The target was the flagellar protein FlbD: MSHARQVMIELTRLTGETFKLNVLMIEQIQSHPDTTITLVNGKKLVVADTEDEVSERILAVYRSAGFSAVHIETGDKDE

The starting nanobody, numbered sequentially along its chain, was: QVQLQESGGGLVQAGGSLRLSCAASGRTDSINVMGWFRQAPGKEREFVAAIFLSSGYTNYADSVKGRFTISRDNAKNTVYLQMNSLKPEDTAVYYCAAIEYGTGSRIRFYWGQGTQVTVSS

Predicted complex (target, then binder):
Amino acid sequence: MSHARQVMIELTRLTGETFKLNVLMIEQIQSHPDTTITLVNGKKLVVADTEDEVSERILAVYRSAGFSAVHIETGDKDE
Amino acid sequence: QVQLQESGGGLVQAGGSLRLSCAASGRTDSINVMGWFRQAPGKEREFVAAIFLSSGYTNYADSVKGRFTISRDNAKNTVYLQMNSLKPEDTAVYYCAAIEYGTGSRIRFYWGQGTQVTVSS
């Protein structure tokens, strides 16, 4: 029995301050070269985390929330 | 590729209820999440509720917890938002969203045209 899952990920501003962001608000991630996150409300956030780190955290939430507490990993990964 | 059609909006008195529907058509087999966002005049679009179609897991904004319930039909092509104990501050255009993700964290949002919900005092 898994715990109730949150859809939040922790990110780090360029200042070093951490904050949490609801992945369901994230519409786009770009690296130019800093990682920029575009939200559904049009706001852009620049973070110290790499694009790959952010992507992995987002995927982990979608994977976890997309699988029930008793769920077998489907193998949907790097394809 | 994915088309979304909202319905069920309208005018209701505070304390009342409405049920929104959103039907998805097109290439829906890759959609992972369906949900609702809303935007009031002069405000930013905000998250309301979502359901993960494979697991049935739901997530709600704090402002609607206990009052709104998201659900889906058996075919997973239609989602519903039951809105109870409505308040004037719930007044907004409600947008249905469908979200697909692929490998490498590519995320794509599909949006409906929106349906107006107006809650009078």

All structures and changes in binding described here were predicted, not measured.

The first mutant combined Y57→H and I107→V. In CDR2, Y57 had touched target R5 and A65 and hydrogen-bonded to the R5 backbone, while I107 in CDR3 had rested on target I58. The substitutions were predicted to reduce affinity sharply. No reliable pose emerged, leaving the cause unclear, and the starting design remained the running best.

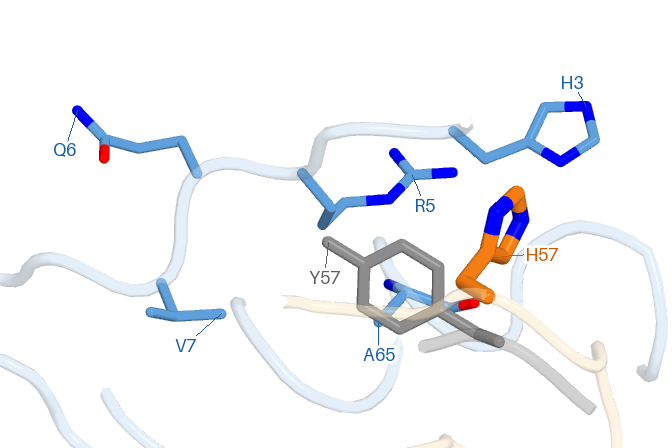
Y57→H is shown with the old side chain gray, the new one orange, and target residues including R5 and A65 blue. In every panel, a dashed line is a polar contact in that particular model; only those that persist from model to model count as bonds in the text.

Next came S55→G and F109→L. S55 in CDR2 had hydrogen-bonded to the target's A65 backbone and touched G66; F109 in CDR3 had covered target I26, E27 and V40. Here the mutations greatly lowered predicted binding. The complex was uncertain, but glycine lacks serine's hydroxyl, and leucine may have fitted poorly where a flat ring had lain.

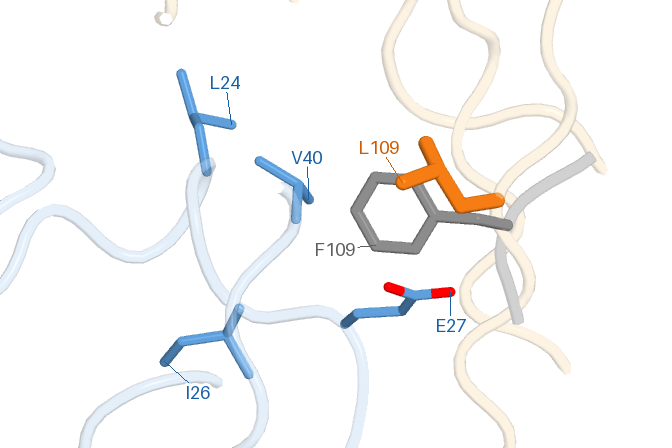
F109→L is shown with target I26, E27 and V40.

N59→F and Y101→S altered a CDR2 contact with target V7 and a CDR3 contact with the target's helical L59 and Y62. With these mutations, modelled binding weakened. The mutant could not be placed confidently; serine may have been too small and polar to cover the helix.

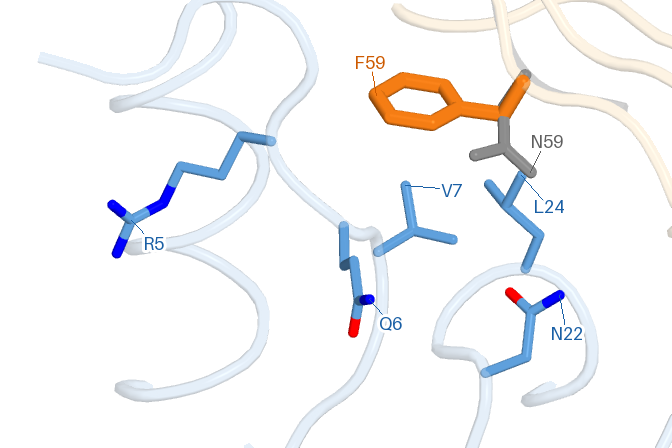
N59→F is shown with target R5, V7 and L24.

Y57→F removed the hydroxyl from the residue bonded to target R5, while F109→S removed the ring lying against target I26, E27 and V40. For this pair, computed binding got much worse. No dependable structure resulted, though losing either the hydrogen bond or the packing could have contributed.

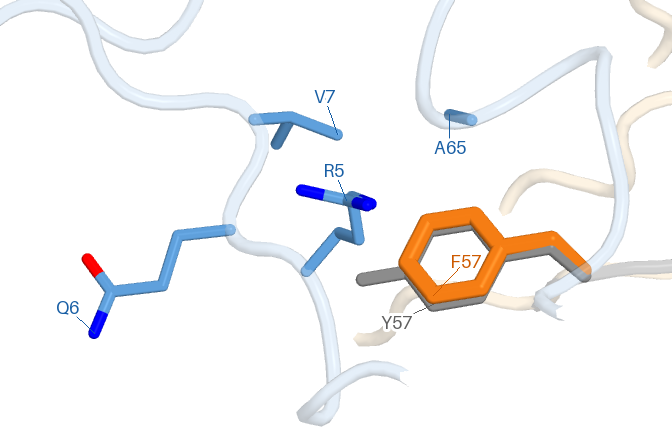
Y57→F is overlaid on the earlier pose beside target R5 and A65.

F52→L and Y101→N replaced two aromatic residues. F52 in CDR2 had contacted target V7, Y62 and A65, and Y101 had met target L59 and Y62. The substitutions greatly reduced predicted affinity. The pose was unresolved, but smaller side chains plausibly left Y62 less enclosed.

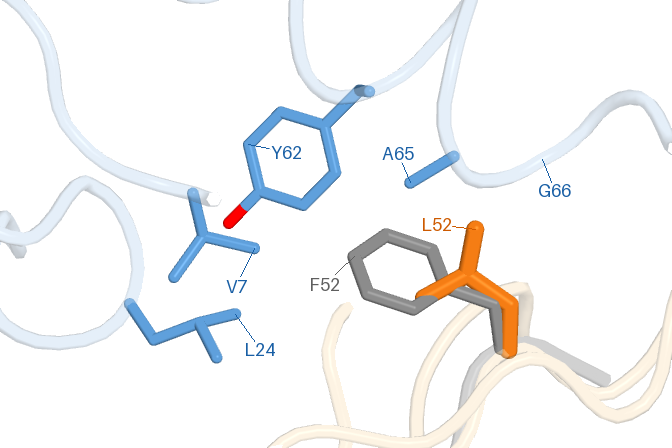
F52→L is overlaid on the earlier pose beside target V7, Y62 and A65.

A50→L enlarged a CDR2 residue that grazed target L24, and G102→N changed a CDR3 glycine with no lasting contact. Here the mutations lowered computed binding steeply. Without a trustworthy pose, crowding at position 50 and restricted loop geometry were only possibilities.

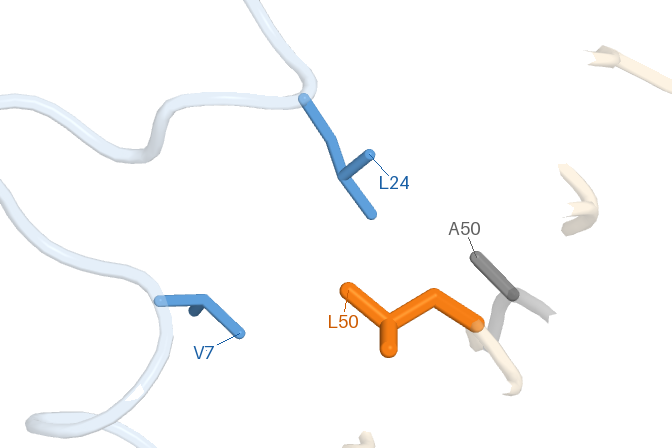
A50→L is shown with target V7 and L24.

Y57→I and Y101→L replaced the tyrosines lying against target R5 and A65 and against target L59 and Y62, respectively. With both, predicted binding held about steady, and the mutant was not kept. I57 retained the packing without the hydrogen bond, L101 kept only Y62, and binder S55 left target G66. Hydrophobic bulk apparently could stand in for these rings.

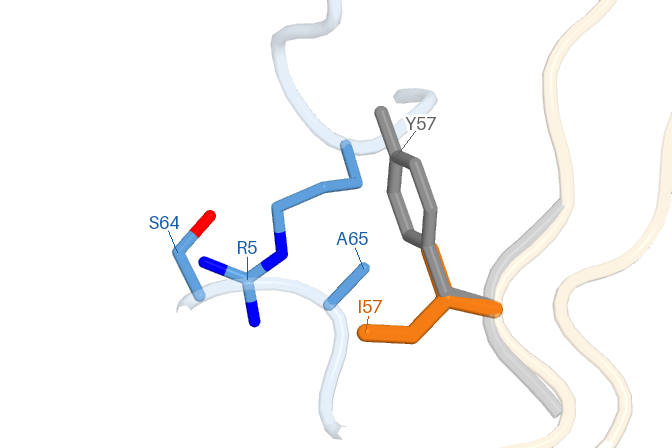
Y57→I is shown with target R5, S64 and A65, the old binder overlaid on the new pose.

A50→L, at the edge of target L24, was then paired with G104→I, at a CDR3 position lacking stable contacts. In this case, modelled binding got far worse. No convincing arrangement was found. Both mutants containing L50 had fared badly, suggesting limited room, although each also sacrificed a glycine.

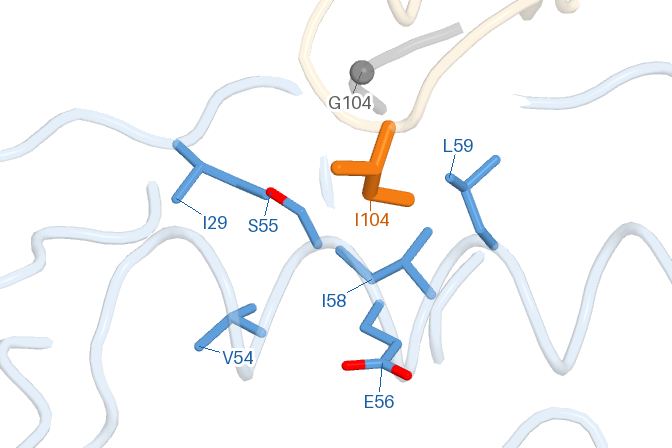
G104→I is overlaid on the earlier pose beside target S55, I58 and L59.

F52→Y added a hydroxyl to the ring among target V7, Y62 and A65, while I99→V shortened a CDR3 residue that brushed target L24 and Y62. The substitutions were predicted to reduce affinity severely. The geometry remained uncertain; burying an unpaired hydroxyl was one possible cost.

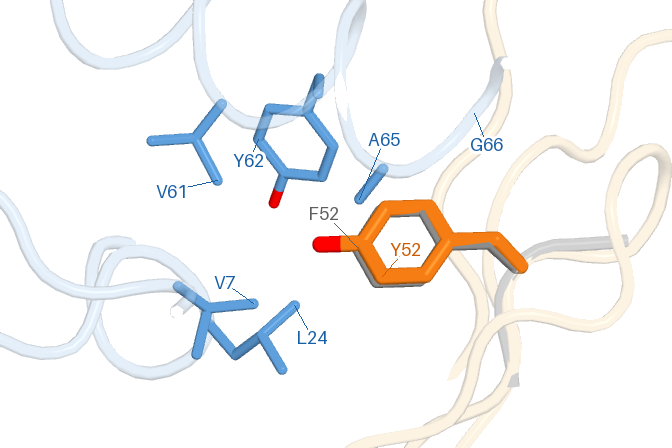
F52→Y is overlaid on the earlier pose beside target V7, Y62 and A65.

S30→R and N32→D changed CDR1 residues that had made no consistent contact. Here the mutations raised predicted binding, and the mutant became the running best. D32 touched and hydrogen-bonded to target Y62, R30 grazed target H71, and binder A50 settled against target L24. A carboxylate is a good partner for a tyrosine hydroxyl, which might explain the gain, but neither mutation was tested alone.

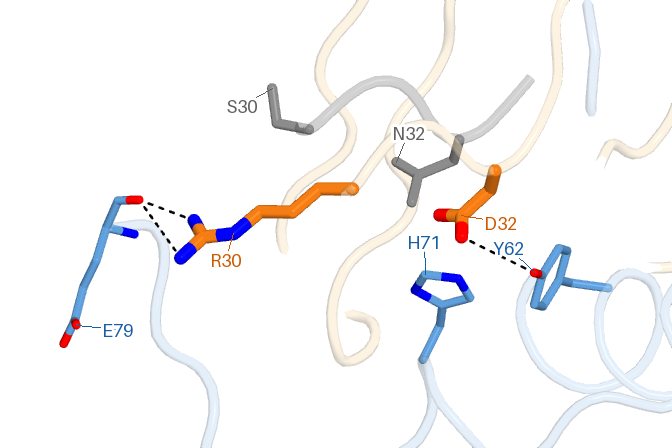
N32→D and S30→R are shown with target Y62, H71 and E79.

On this background, D32→F replaced the new partner of target Y62, and Y101→V shortened a residue then touching target I58 and Y62. With these changes, computed binding weakened. F32 made no lasting contact and V101 reached only Y62. These and other packing losses apparently outweighed a new hydrogen bond from binder N59 to the target's R5 backbone.

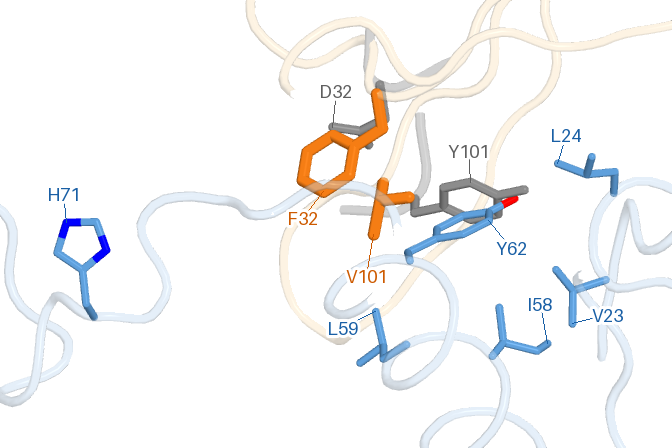
Y101→V and D32→F are shown with target I58, L59 and Y62.

D29→H changed a CDR1 residue that skimmed target H71, and F109→Y extended the ring on target I26, E27 and V40. As for this mutant, predicted binding got worse. Y109 kept that packing and hydrogen-bonded to the target backbone at L24 and I26, but H29 found no partner and binder D32 lost its bond to target Y62. The new bonds may have come at the expense of fit elsewhere.

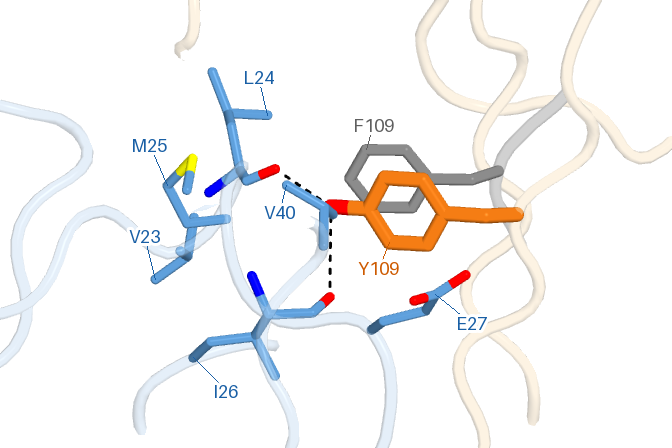
F109→Y is shown with target L24, I26, E27 and V40.

I99→L and F109→L altered a glancing contact with target L24 and the ring over target I26, E27 and V40. The substitutions strongly reduced modelled affinity. No pose was reliable, as with the earlier L109 mutant, hinting that this position preferred a ring.

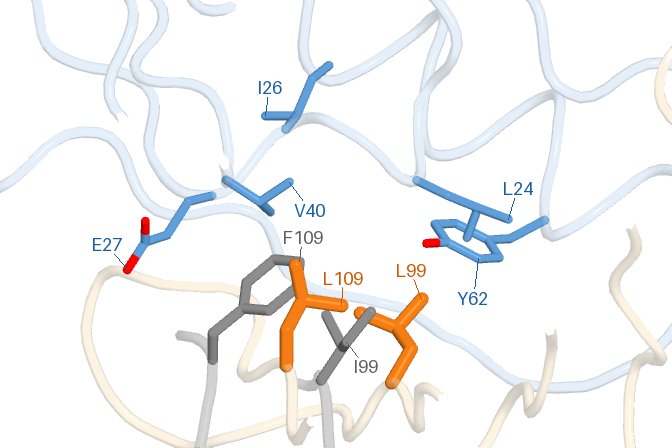
F109→L and I99→L are shown with target L24, E27 and V40.

I99→Y enlarged the residue bordering target L24, and R106→W changed a CDR3 residue without a regular partner. Here the mutations lowered predicted binding substantially. Y99 packed against target L24 and bonded to its backbone, W106 met target Q28, and binder S105 bonded to target E51. However, the bond from binder D32 to target Y62 disappeared, as did some packing by binder A50 and Y101, suggesting that the added bulk disturbed existing contacts.

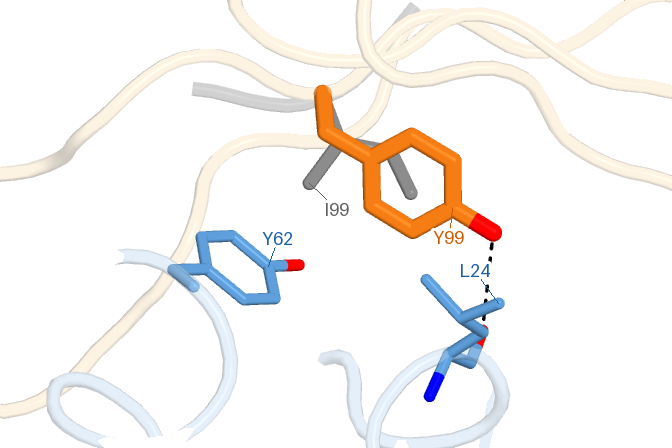
I99→Y is shown with target L24 and Y62.

D29→Y, near target H71, accompanied another F109→Y, over target I26, E27 and V40. With this combination, computed binding weakened greatly. Y29 made no steady contact, Y109 repeated its backbone bonds, and binder R106 gained a salt bridge to target E51. Binder D32 lost target Y62 altogether, although the contacts did not clearly explain so large a decline.

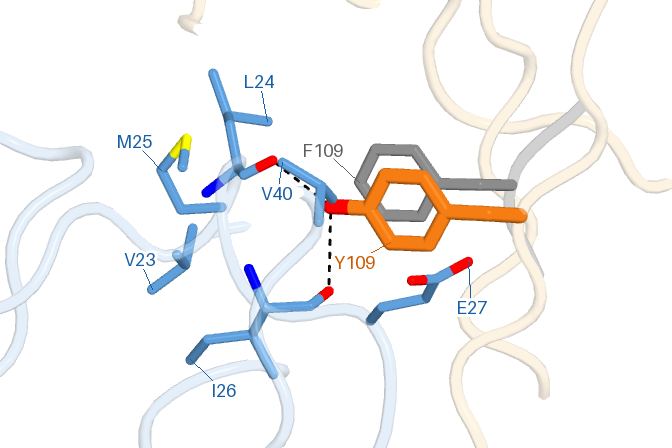
F109→Y is shown with target L24, M25, I26 and V40.

T58→V changed a CDR2 residue with no persistent contact, while F109→H put a smaller, polar ring in place of the one on target I26, E27 and V40. For these mutations, predicted binding got better, and both entered the running best. H109 hydrogen-bonded to the target's L24 backbone and kept E27 and V40; V58 remained unengaged. The pose shifted, bringing binder V33 and I99 onto target L24 and binder Y101 onto target L59, while binder D32 and A50 lost their contacts. Histidine may have supplied a backbone bond more compactly than tyrosine, though its contribution was not isolated.

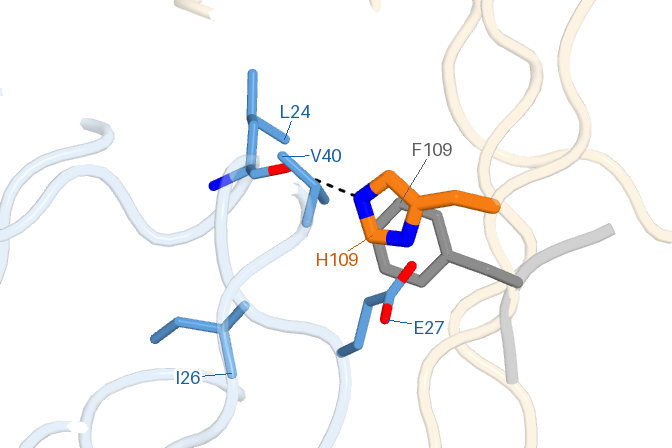
F109→H is shown with target L24, E27 and V40.

S55→T and Y57→H followed. S55 had bonded to the target's A65 backbone and touched G66, while Y57 by then bonded to target Q6 and lay against Q6 and A65. The substitutions enhanced predicted affinity and were kept. Both new residues hydrogen-bonded to target R5, and H57 packed against target H3 and R5. Binder F52 exchanged target Y62 and A65 for R5 and V61, and binder D32 again touched Y62. Y57→H had fared badly alongside I107→V, so its effect probably depended on the accompanying residues, or was masked there.

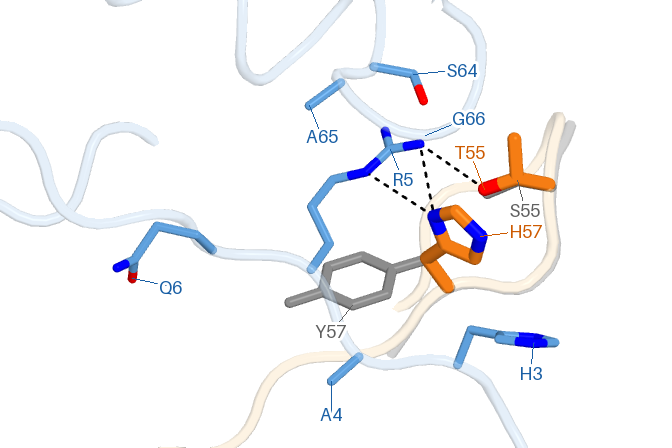
Y57→H and S55→T are shown with target H3, R5, Q6 and A65.

This mutant was the best overall, carrying S30→R, N32→D, S55→T, Y57→H, T58→V and F109→H. It had a confidently modelled interface and was predicted to bind far better than the starting design.

Its sequence was: QVQLQESGGGLVQAGGSLRLSCAASGRTDRIDVMGWFRQAPGKEREFVAAIFLSTGHVNYADSVKGRFTISRDNAKNTVYLQMNSLKPEDTAVYYCAAIEYGTGSRIRHYWGQGTQVTVSS

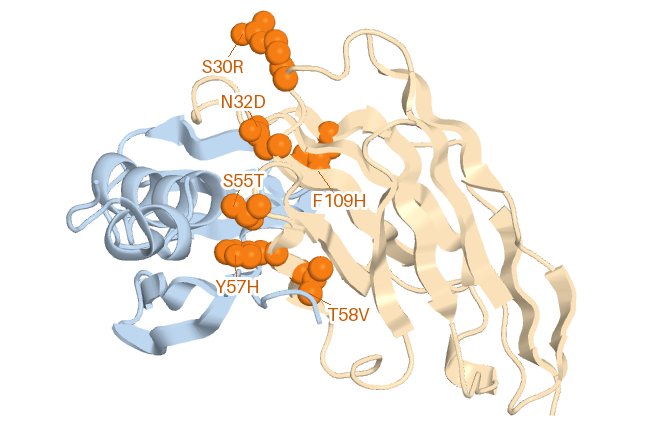
The whole complex is shown with the target pale blue, the binder pale orange and the mutated side chains as orange spheres.

Against FlbD, the predictions favored hydrophobic cover for target L24 and M25, supplied by binder V33, F37, F47 and I99, and for the target helix from I58 to Y62, supplied chiefly by F52, Y101 and I107. Leucine at binder position 101 was tolerated alongside I57. Around this core, they favored CDR2 hydrogen bonds to target R5 through T55, H57 and N59, backbone pairing by V58 and I107, and a compact, hydrogen-bonding ring at position 109. Framework E44 retained its salt bridge to target K43.

The predictions disfavored mutants with non-aromatic residues or tyrosine at binder position 109, small or polar replacements at 101, changes to F52 or I99, or added bulk at A50 and the CDR3 glycines. Because mutations came in pairs, these preferences remained inferences, and additional contacts alone did not ensure better predicted binding.